Researcher: The target is bleomycin resistance protein: MSDALEPALVPELLVTDLDRSIAFWCGLCGFAISYSRPDERFAYIVLGSAHVMLEQVGVGRNWVTSPLQHPLGRGVNFQITVPDSGTLATVLDHAGVELFMQLETKWYRVGEEEAGVQQFLVQDPDGYLVRFQSSAGRRRLGR

The starting antibody Fv, with heavy (HC) and light (LC) chains each numbered sequentially, is: VH: QVQLVQSGAEVKKPGASVKVSCKAFGYTFTSYYIHWVRQAPGQGLEWVGWIVPEDGSTNYAQKFQGRVTMTRDTSISTAYMELSRLRSDDTAVYYCARTLHIPGIFPIWGQGTMVTVSS VL: DIQMTQSPSSVSASVGDRVTIACRASESILFFLNWYQQRPGKAPQLLIYAASKLQSGVPSRFSGSGSGTDFTLTINSLQPEDFATYYCQQAYFMSATFGGGTKLEIK

Predicted structure:
């Protein structure tokens, strides 16, 4: 078994300003840079098992299917589990980042219980939509 | 109160191995990275590596690759660092540290474990 | 492999003085720079993170500034308890590289 089992799917996001994207994804959201290629304006970032590639448009080889228009990533969103989505929402609020959807707790039926998910949605600097979520525990039905 | 409590001092001979423990209190052990940092007597801080307690994944400084192994036991909220083929220049205080939500910031440190390597 | 260089390696100062400590990264780390204080025989203590944000419980005489490659820790009006060793540390990469340290001595 390899030392690092990489995810089978790793999205690559074309971004307009890599430094601004790193400030958001790493400085505010808690991702860390696994490695980078500065000459190519590229960074590979991780948060637990969530892996994302960031590549600045106009520097290296960009596979662009159509002219880019803000917001980027139309029709795609990323669900990312974090230890505490409430703490993260507070961090983003203090940084002046407007959320796409405010923090909520949603309960889903699982047999005779409900599982709670605390979540919110936010866009990165280029408009890529992210749903950050964490567990809110379980409760019995009929409450 | 968030706290990291490390195992006691060790005296080892060259060629032996040492395993230092770091027990976490007052928080969810699997939610934060644990880093290991050492300090030789009279010298600066040197990063050894990190472990993700949830899945056991690790990243080691190149200097220690092949000699260090970091593990954890989530049932007792404890991280371990084992250093093998010890040399006299491995004599140091070994610290464990826990991160904030951003994995590169260390507000919480263990008390340190002195490891002395001498013949 | 990012390198973190601190200067000076030591400084002598008196109670009440202002002291400035520099840290330089070998490549840009944006604002991902932390400062630690270490008293003899003790574990390091976080002072400043994200270049300029003061950790809870740290006296306001400590301040940090800088971005990119050049960073500064400033201590206004030194107190007796401030005589310690200070380390910068980059938090940009998953590795955690420390500077060589600056020893602040009473004189």
């Amino acid at each position: 078994m390899s030392d690092a089992l990489e995810p089978a799917l790793v999205p690559e996001l074309l971004v307009t300003d890599l430094d601004r994207s790193i400030a958001f994804w790493c400085g505010l959201c808690g991702f860390a840079i696994s490695y980078s290629r500065p000459d190519e304006r590229f960074a590979y970032i991780v948060l637990g098992s969530a892996h994302v590639m960031l590549e600045q448009v106009g520097v290296g080889r960009n596979w662009v299917t159509s002219p880019l228009q803000h917001p980027l990533g139309r029709g795609v969103n990323f669900q990312i589990t974090v230890p505490d989505s409430g703490t993260l929402a507070t961090v983003l609020d203090h940084a002046g980042v407007e959320l796409f959807m405010q923090l909520e707790t949603k309960w889903y039926r699982v047999g005779e219980e409900e599982a709670g998910v605390q979540q919110f949605l936010v866009q990165d600097p280029d408009g890529y939509l992210v749903r950050f979520q964490s567990s809110a525990g379980r409760r019995r039905l009929g409450r | 109160q968030v706290q990291l409590v490390q195992s006691g001092a060790e005296v080892k001979k060259p060629g032996a191995s040492v395993k230092v423990s770091c027990k976490a209190f007052g928080y969810t052990f699997t939610s934060y990275y644990i880093h290991w940092v050492r300090q030789a007597p009279g010298q600066g801080l040197e990063w050894v590596g990190w472990i993700v307690p949830e899945d056991g994944s690790t990243n080691y400084a190149q200097k220690f690759q092949g000699r260090v192994t970091m593990t954890r036991d989530t049932s007792i909220s404890t991280a371990y660092m084992e250093l093998s083929r010890l040399r006299s220049d491995d004599t140091a205080v070994y610290y464990c540290a826990r991160t904030l939500h951003i994995p590169g910031i260390f507000p919480i440190w263990g008390q340190g474990t002195m490891v002395t390597v001498s013949s | 492999d990012i390198q973190m260089t601190q200067s000076p390696s030591s400084v002598s100062a008196s109670v009440g003085d202002r002291v400035t400590i520099a840290c330089r990264a070998s490549e840009s780390i944006l604002f991902f720079l932390n400062w630690y204080q270490q008293r003899p025989g003790k574990a390091p203590q976080l002072l400043i993170y994200a270049a300029s944000k003061l950790q809870s419980g740290v006296p306001s005489r400590f301040s940090g500034s800088g971005s990119g490659t050049d960073f500064t820790l400033t201590i206004n009006s030194l107190q007796p308890e401030d005589f310690a060793t200070y380390y910068c540390q980059q938090a940009y990469f998953m590795s955690a590289t420390f500077g060589g340290g600056t020893k602040l001595e009473i004189k």

Modeller: All structures and binding outcomes here are computer predictions, not measurements.

Researcher: What is the net effect on binding of HC I102L?

Modeller: A predicted net gain. This CDR-H3 residue lies against the target's helical Gly27 both before and after. Leucine branches farther from its backbone and may fit that surface more comfortably, though the contacts don't show why. This variant becomes the reference, the design that changes are added to and compared with.

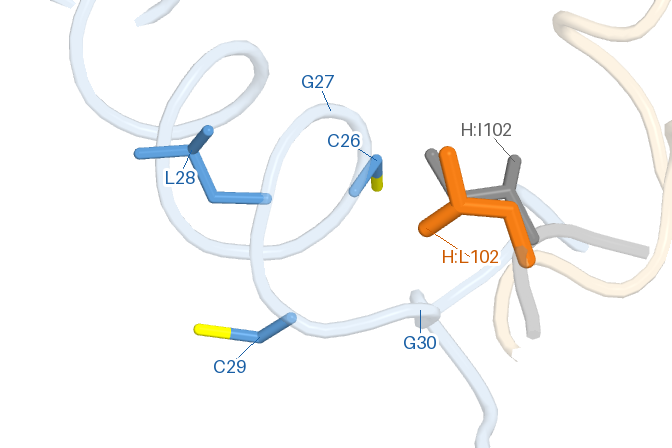
HC I102L beside target residues Cys26 to Gly30, with the old side chain gray, the new one orange and the target blue. Here and below, any dashes link polar atoms that lie close in one sampled model; only those that persist from model to model count as bonds in the text.

Researcher: Is LC F32L a help, a hindrance, or neither?

Modeller: A major hindrance, as modelled. In CDR-L1, Phe32 covers the target's Ile22, Cys26 and Gly27, whereas leucine leaves the antibody with no reliable placement. A broad ring probably suits this stretch of helix, where glycine leaves the backbone accessible.

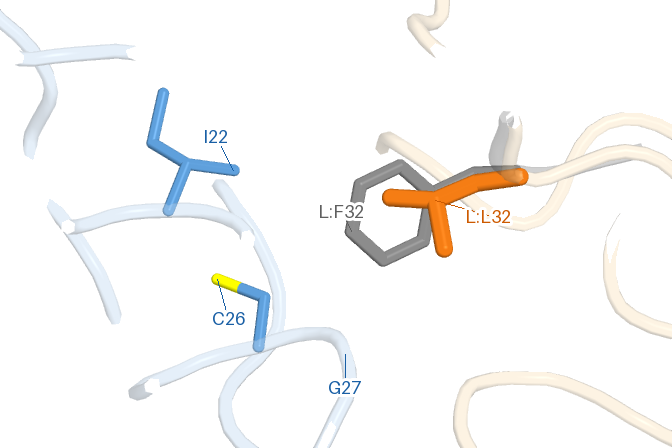
LC F32L overlaid on the reference pose, with target Ile22, Cys26 and Gly27.

Researcher: Does LC L30Y weaken the interaction?

Modeller: Yes, the predicted interaction weakens sharply. Leu30, also in CDR-L1, rests against the target's Asp19 and Ile22. With tyrosine the binding arrangement is uncertain; its longer, rigid ring may not fit there.

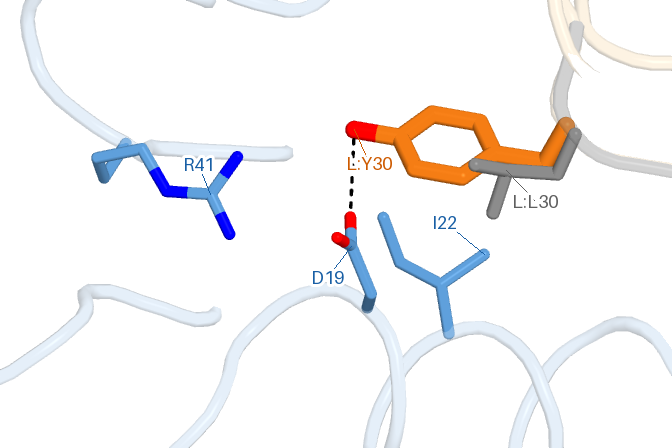
LC L30Y with target Asp19, Ile22 and Arg41.

Researcher: If the binder carried LC F32Y, would binding get stronger?

Modeller: No, it is expected to weaken greatly. The ring that meets target Ile22, Cys26 and Gly27 is retained, yet no convincing complex emerges. The added hydroxyl may crowd the site or be buried without a partner, so being aromatic seems insufficient.

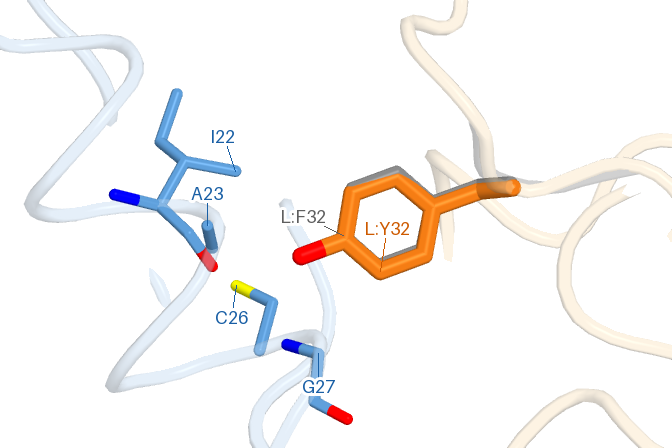
LC F32Y superimposed on the reference pose, with target Ile22, Ala23, Cys26 and Gly27.

Researcher: Does HC Y33A lose or gain affinity?

Modeller: It loses much of its predicted affinity. Tyr33 in CDR-H1 hydrogen-bonds to the backbone of Gly48 in a target loop. Alanine has neither the reach nor the hydroxyl for that, which may be why the variant cannot be placed with confidence.

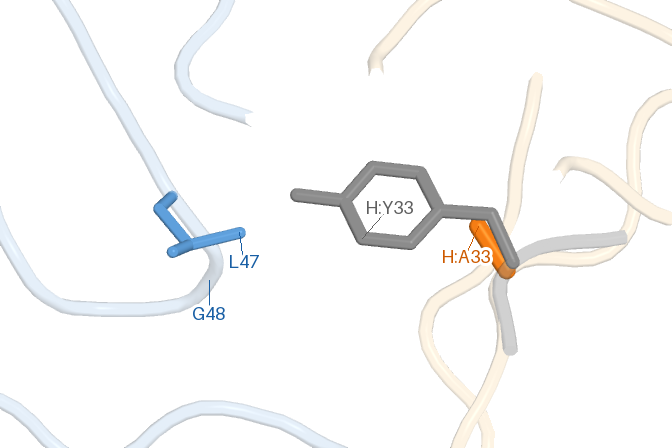
HC Y33A overlaid on the reference pose, with target Leu47 and Gly48.

Researcher: Following LC F31V, how does the binder compare with the reference?

Modeller: It is predicted to bind worse. Phe31 in CDR-L1 leans on Ala23 of the target helix, while valine makes no consistent contact. Valine is still hydrophobic, but probably too short to span the gap.

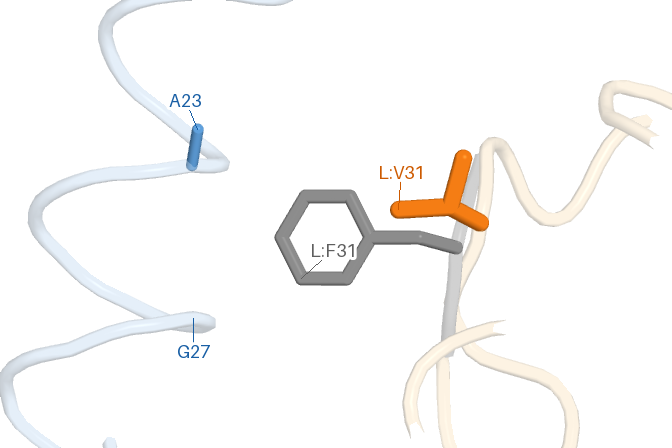
LC F31V with target Ala23 and Gly27.

Researcher: What is the net effect of HC H101L?

Modeller: A large net loss in computed binding. His101 in CDR-H3 sits against the target's helical Val91, and the leucine variant has no dependable pose. Although leucine is a natural partner for valine, histidine's flat shape or polar nitrogens may matter more here.

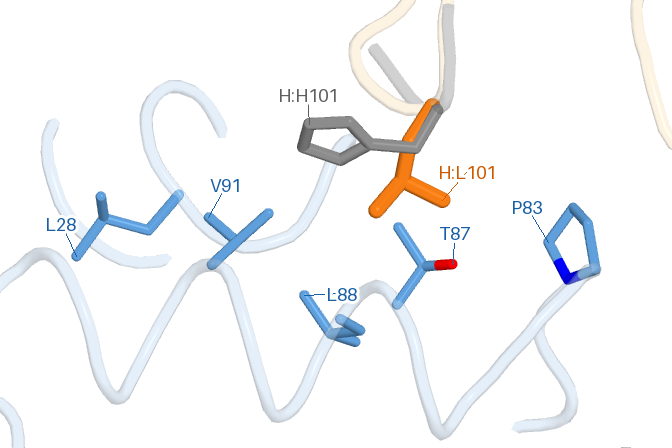
HC H101L with target Leu28, Pro83, Thr87, Leu88 and Val91.

Researcher: What is your verdict on HC Y33F: help, hindrance, or neither?

Modeller: A severe hindrance in the prediction, with the complex left ill-defined. This change removes only the hydroxyl that can bond to the backbone of target Gly48. Taken with the alanine result, it suggests that the hydroxyl matters and the ring holds it in place.

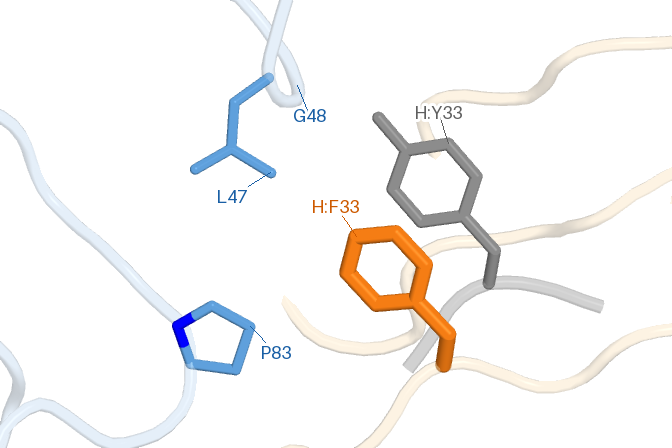
HC Y33F with target Leu47, Gly48 and Pro83.

Researcher: Does LC F31S weaken the interaction?

Modeller: Yes, the modelled interaction is far weaker. Where phenylalanine meets target Ala23, serine gives no trustworthy arrangement. Being polar as well as small, it presumably gives up the hydrophobic character that valine keeps.

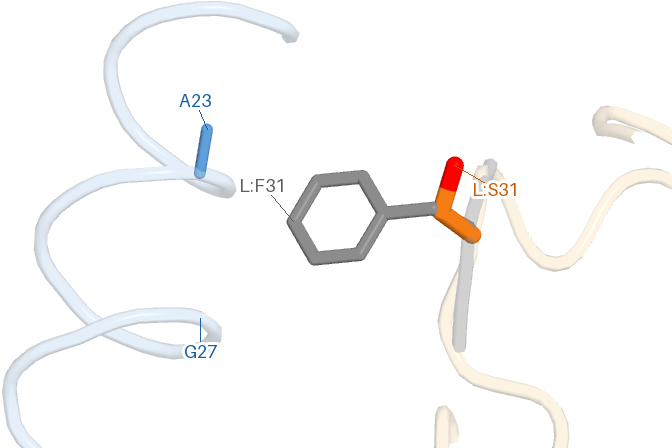
LC F31S with target Ala23 and Gly27.

Researcher: Would LC L30P make binding stronger?

Modeller: No, predicted binding falls steeply, and the antibody's position becomes unclear. Proline probably cannot reproduce leucine's packing on target Asp19 and Ile22, and it may distort the loop carrying LC Phe31 and Phe32. The reference still carries only HC I102L.

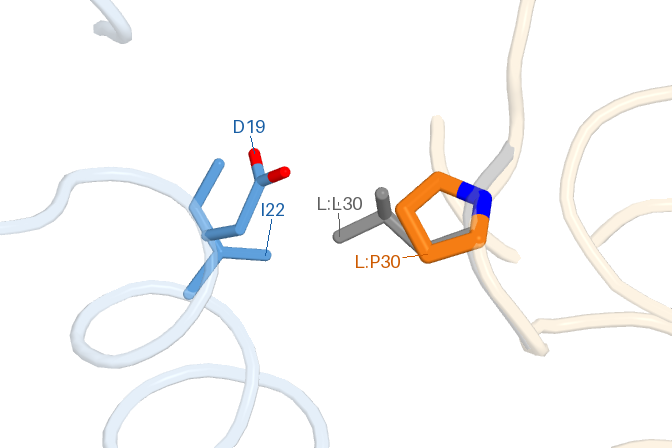
LC L30P laid over the reference pose, with target Asp19 and Ile22.

Researcher: Does HC G104L gain or lose affinity?

Modeller: It gains a great deal of predicted affinity. Gly104 in CDR-H3 has no lasting target contact, and leucine just grazes Ala32 on a target strand. So light a touch hardly explains the gain; replacing flexible glycine may also steady the loop. The change joins HC I102L in the reference.

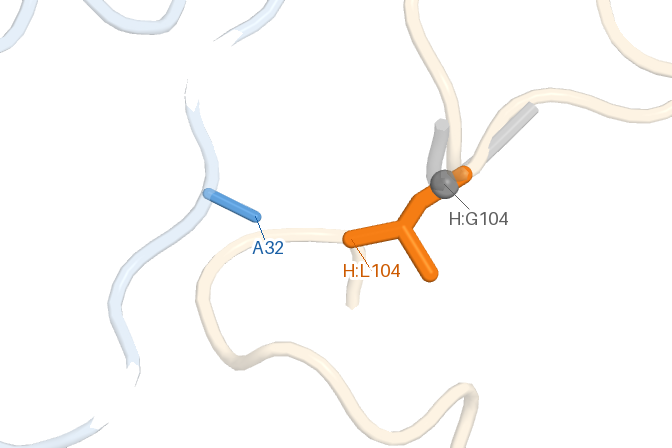
HC G104L with target Ala32.

Researcher: How does HC S31W compare with that reference?

Modeller: Its computed binding is far worse. Ser31 in CDR-H1 contacts Asp84 in a target loop, and tryptophan reaches Pro83 as well. The contacts don't account for the loss, but a bulky ring could shield the charged aspartate from water.

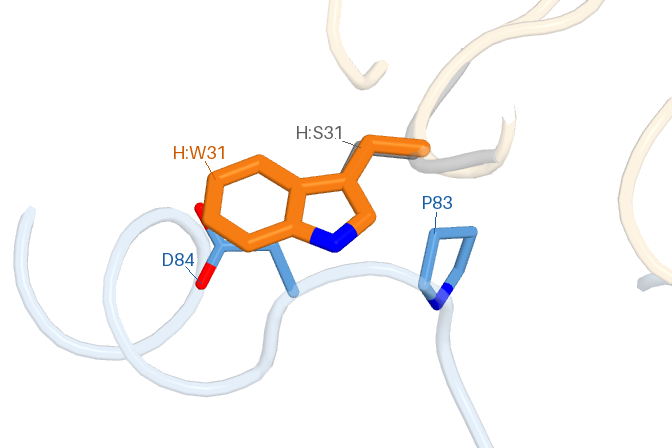
HC S31W with target Pro83 and Asp84.

Researcher: With HC Leu104 present, what is the net effect of HC Y33A?

Modeller: Again a large predicted loss. In this reference HC Tyr33 only brushes target Leu47 and Gly48, yet alanine still yields no credible pose. Those faint contacts explain little, so tyrosine may also support the antibody's own loops.

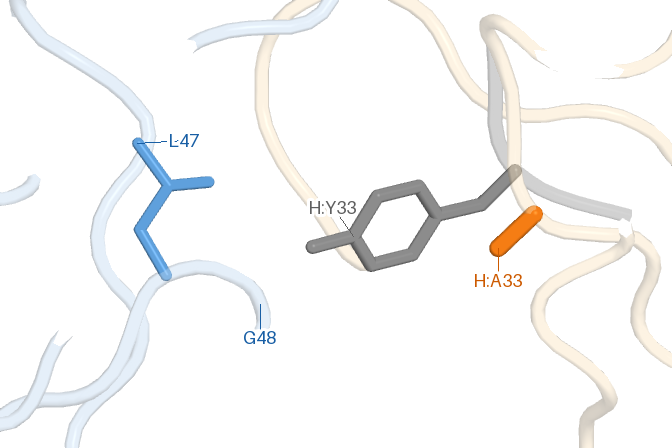
HC Y33A with target Leu47 and Gly48.

Researcher: Does LC F93H help, hinder, or do neither?

Modeller: It helps predicted binding. At this CDR-L3 position, histidine keeps phenylalanine's packing on target Ile33 and adds a hydrogen bond to the backbone of target Ser34. That seems to outweigh what goes elsewhere: LC Tyr92 loses its backbone hydrogen bond with target Ile33, and LC Met94 its contact with target Ala32. This step is carried into the reference.

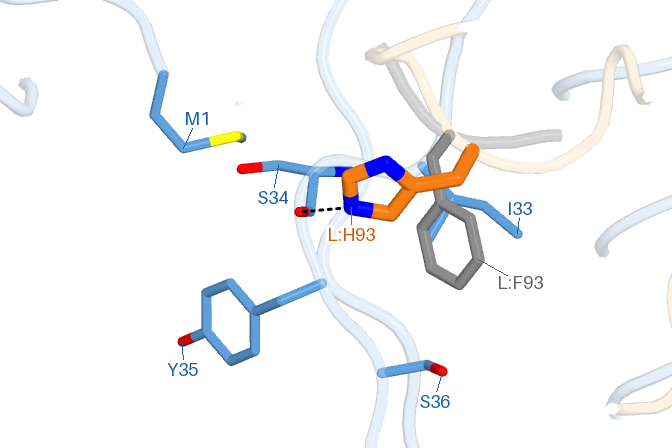
LC F93H with target Met1, Ile33, Ser34, Tyr35 and Ser36.

Researcher: Does HC H101I weaken the interaction?

Modeller: Yes, markedly, according to the prediction. HC His101 now hydrogen-bonds to the backbone of target Leu28 besides touching Val91, whereas isoleucine meets target Thr87 instead. LC His93 also shifts its hydrogen bond from the target's Ser34 backbone to Ser36. Since neither leucine nor isoleucine stands in for HC His101, a polar ring probably suits that site.

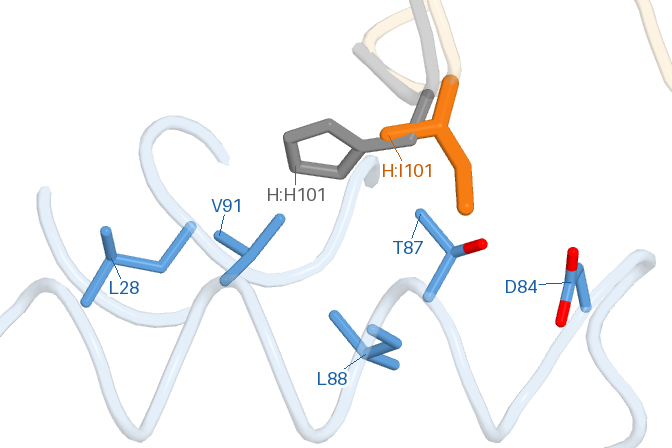
HC H101I with target Leu28, Asp84, Thr87, Leu88 and Val91.

Researcher: If this reference carried LC F32L, would binding get stronger?

Modeller: No, it is predicted to be much weaker. Phenylalanine covers target Ile22, Cys26 and Gly27, but leucine only skims Ile22 and Gly27, and LC Met94 loses its contact with target Val46. The changes already adopted apparently cannot compensate for the missing ring, so Phe32 stays in the LC.

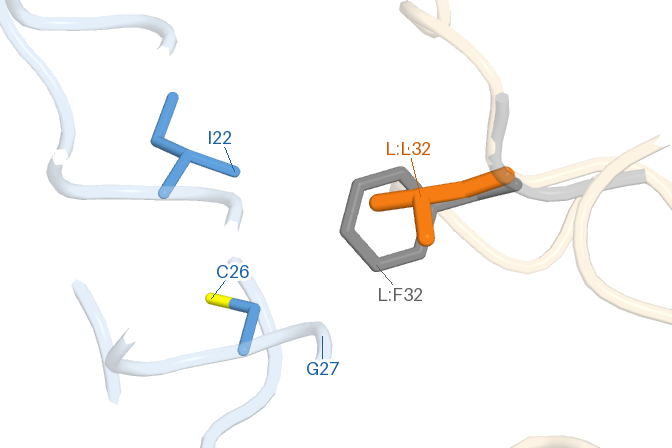
LC F32L with target Ile22, Cys26 and Gly27.

Researcher: Which design ranks best overall?

Modeller: The one with HC I102L + HC G104L + LC F93H. It has a confidently modelled interface and is predicted to bind far better than the start. Its sequence is: VH: QVQLVQSGAEVKKPGASVKVSCKAFGYTFTSYYIHWVRQAPGQGLEWVGWIVPEDGSTNYAQKFQGRVTMTRDTSISTAYMELSRLRSDDTAVYYCARTLHLPLIFPIWGQGTMVTVSS VL: DIQMTQSPSSVSASVGDRVTIACRASESILFFLNWYQQRPGKAPQLLIYAASKLQSGVPSRFSGSGSGTDFTLTINSLQPEDFATYYCQQAYHMSATFGGGTKLEIK

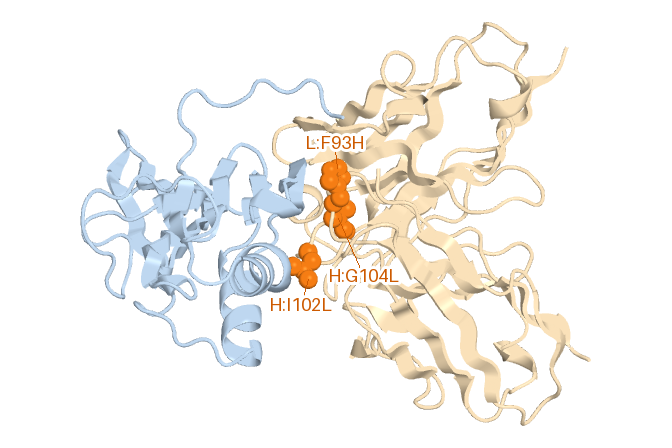
The whole complex, with the target pale blue, the binder pale orange and the side chains from HC I102L + HC G104L + LC F93H as orange spheres.

Researcher: What does this target want from a binder?

Modeller: The predictions favor closely fitted hydrophobic side chains along the target helix from Asp19 to Leu28: leucine at LC 30, phenylalanine at LC 31 and 32, and leucine at HC 102. Nearby, HC Pro103 rests on target Gly30, and leucine is strongly preferred to glycine at HC 104. On the target strand, LC Tyr92, His93 and Met94 gather around Ile33, with Met94 bonding to it backbone to backbone, though no step tests LC 92, LC 94 or HC 103.

Where target backbone is within reach, they favor rings that can hydrogen-bond: HC His101 at target Leu28 and LC His93 at target Ser34. They also favor keeping HC Tyr33, even when its direct contact is faint.

They disfavor smaller side chains at LC 31 or 32, a hydroxyl on the ring at LC 32, tyrosine or proline at LC 30, leucine or isoleucine at HC 101, and tryptophan at HC 31. Shape and well-placed polar groups appear to count for more than simply touching more of the target.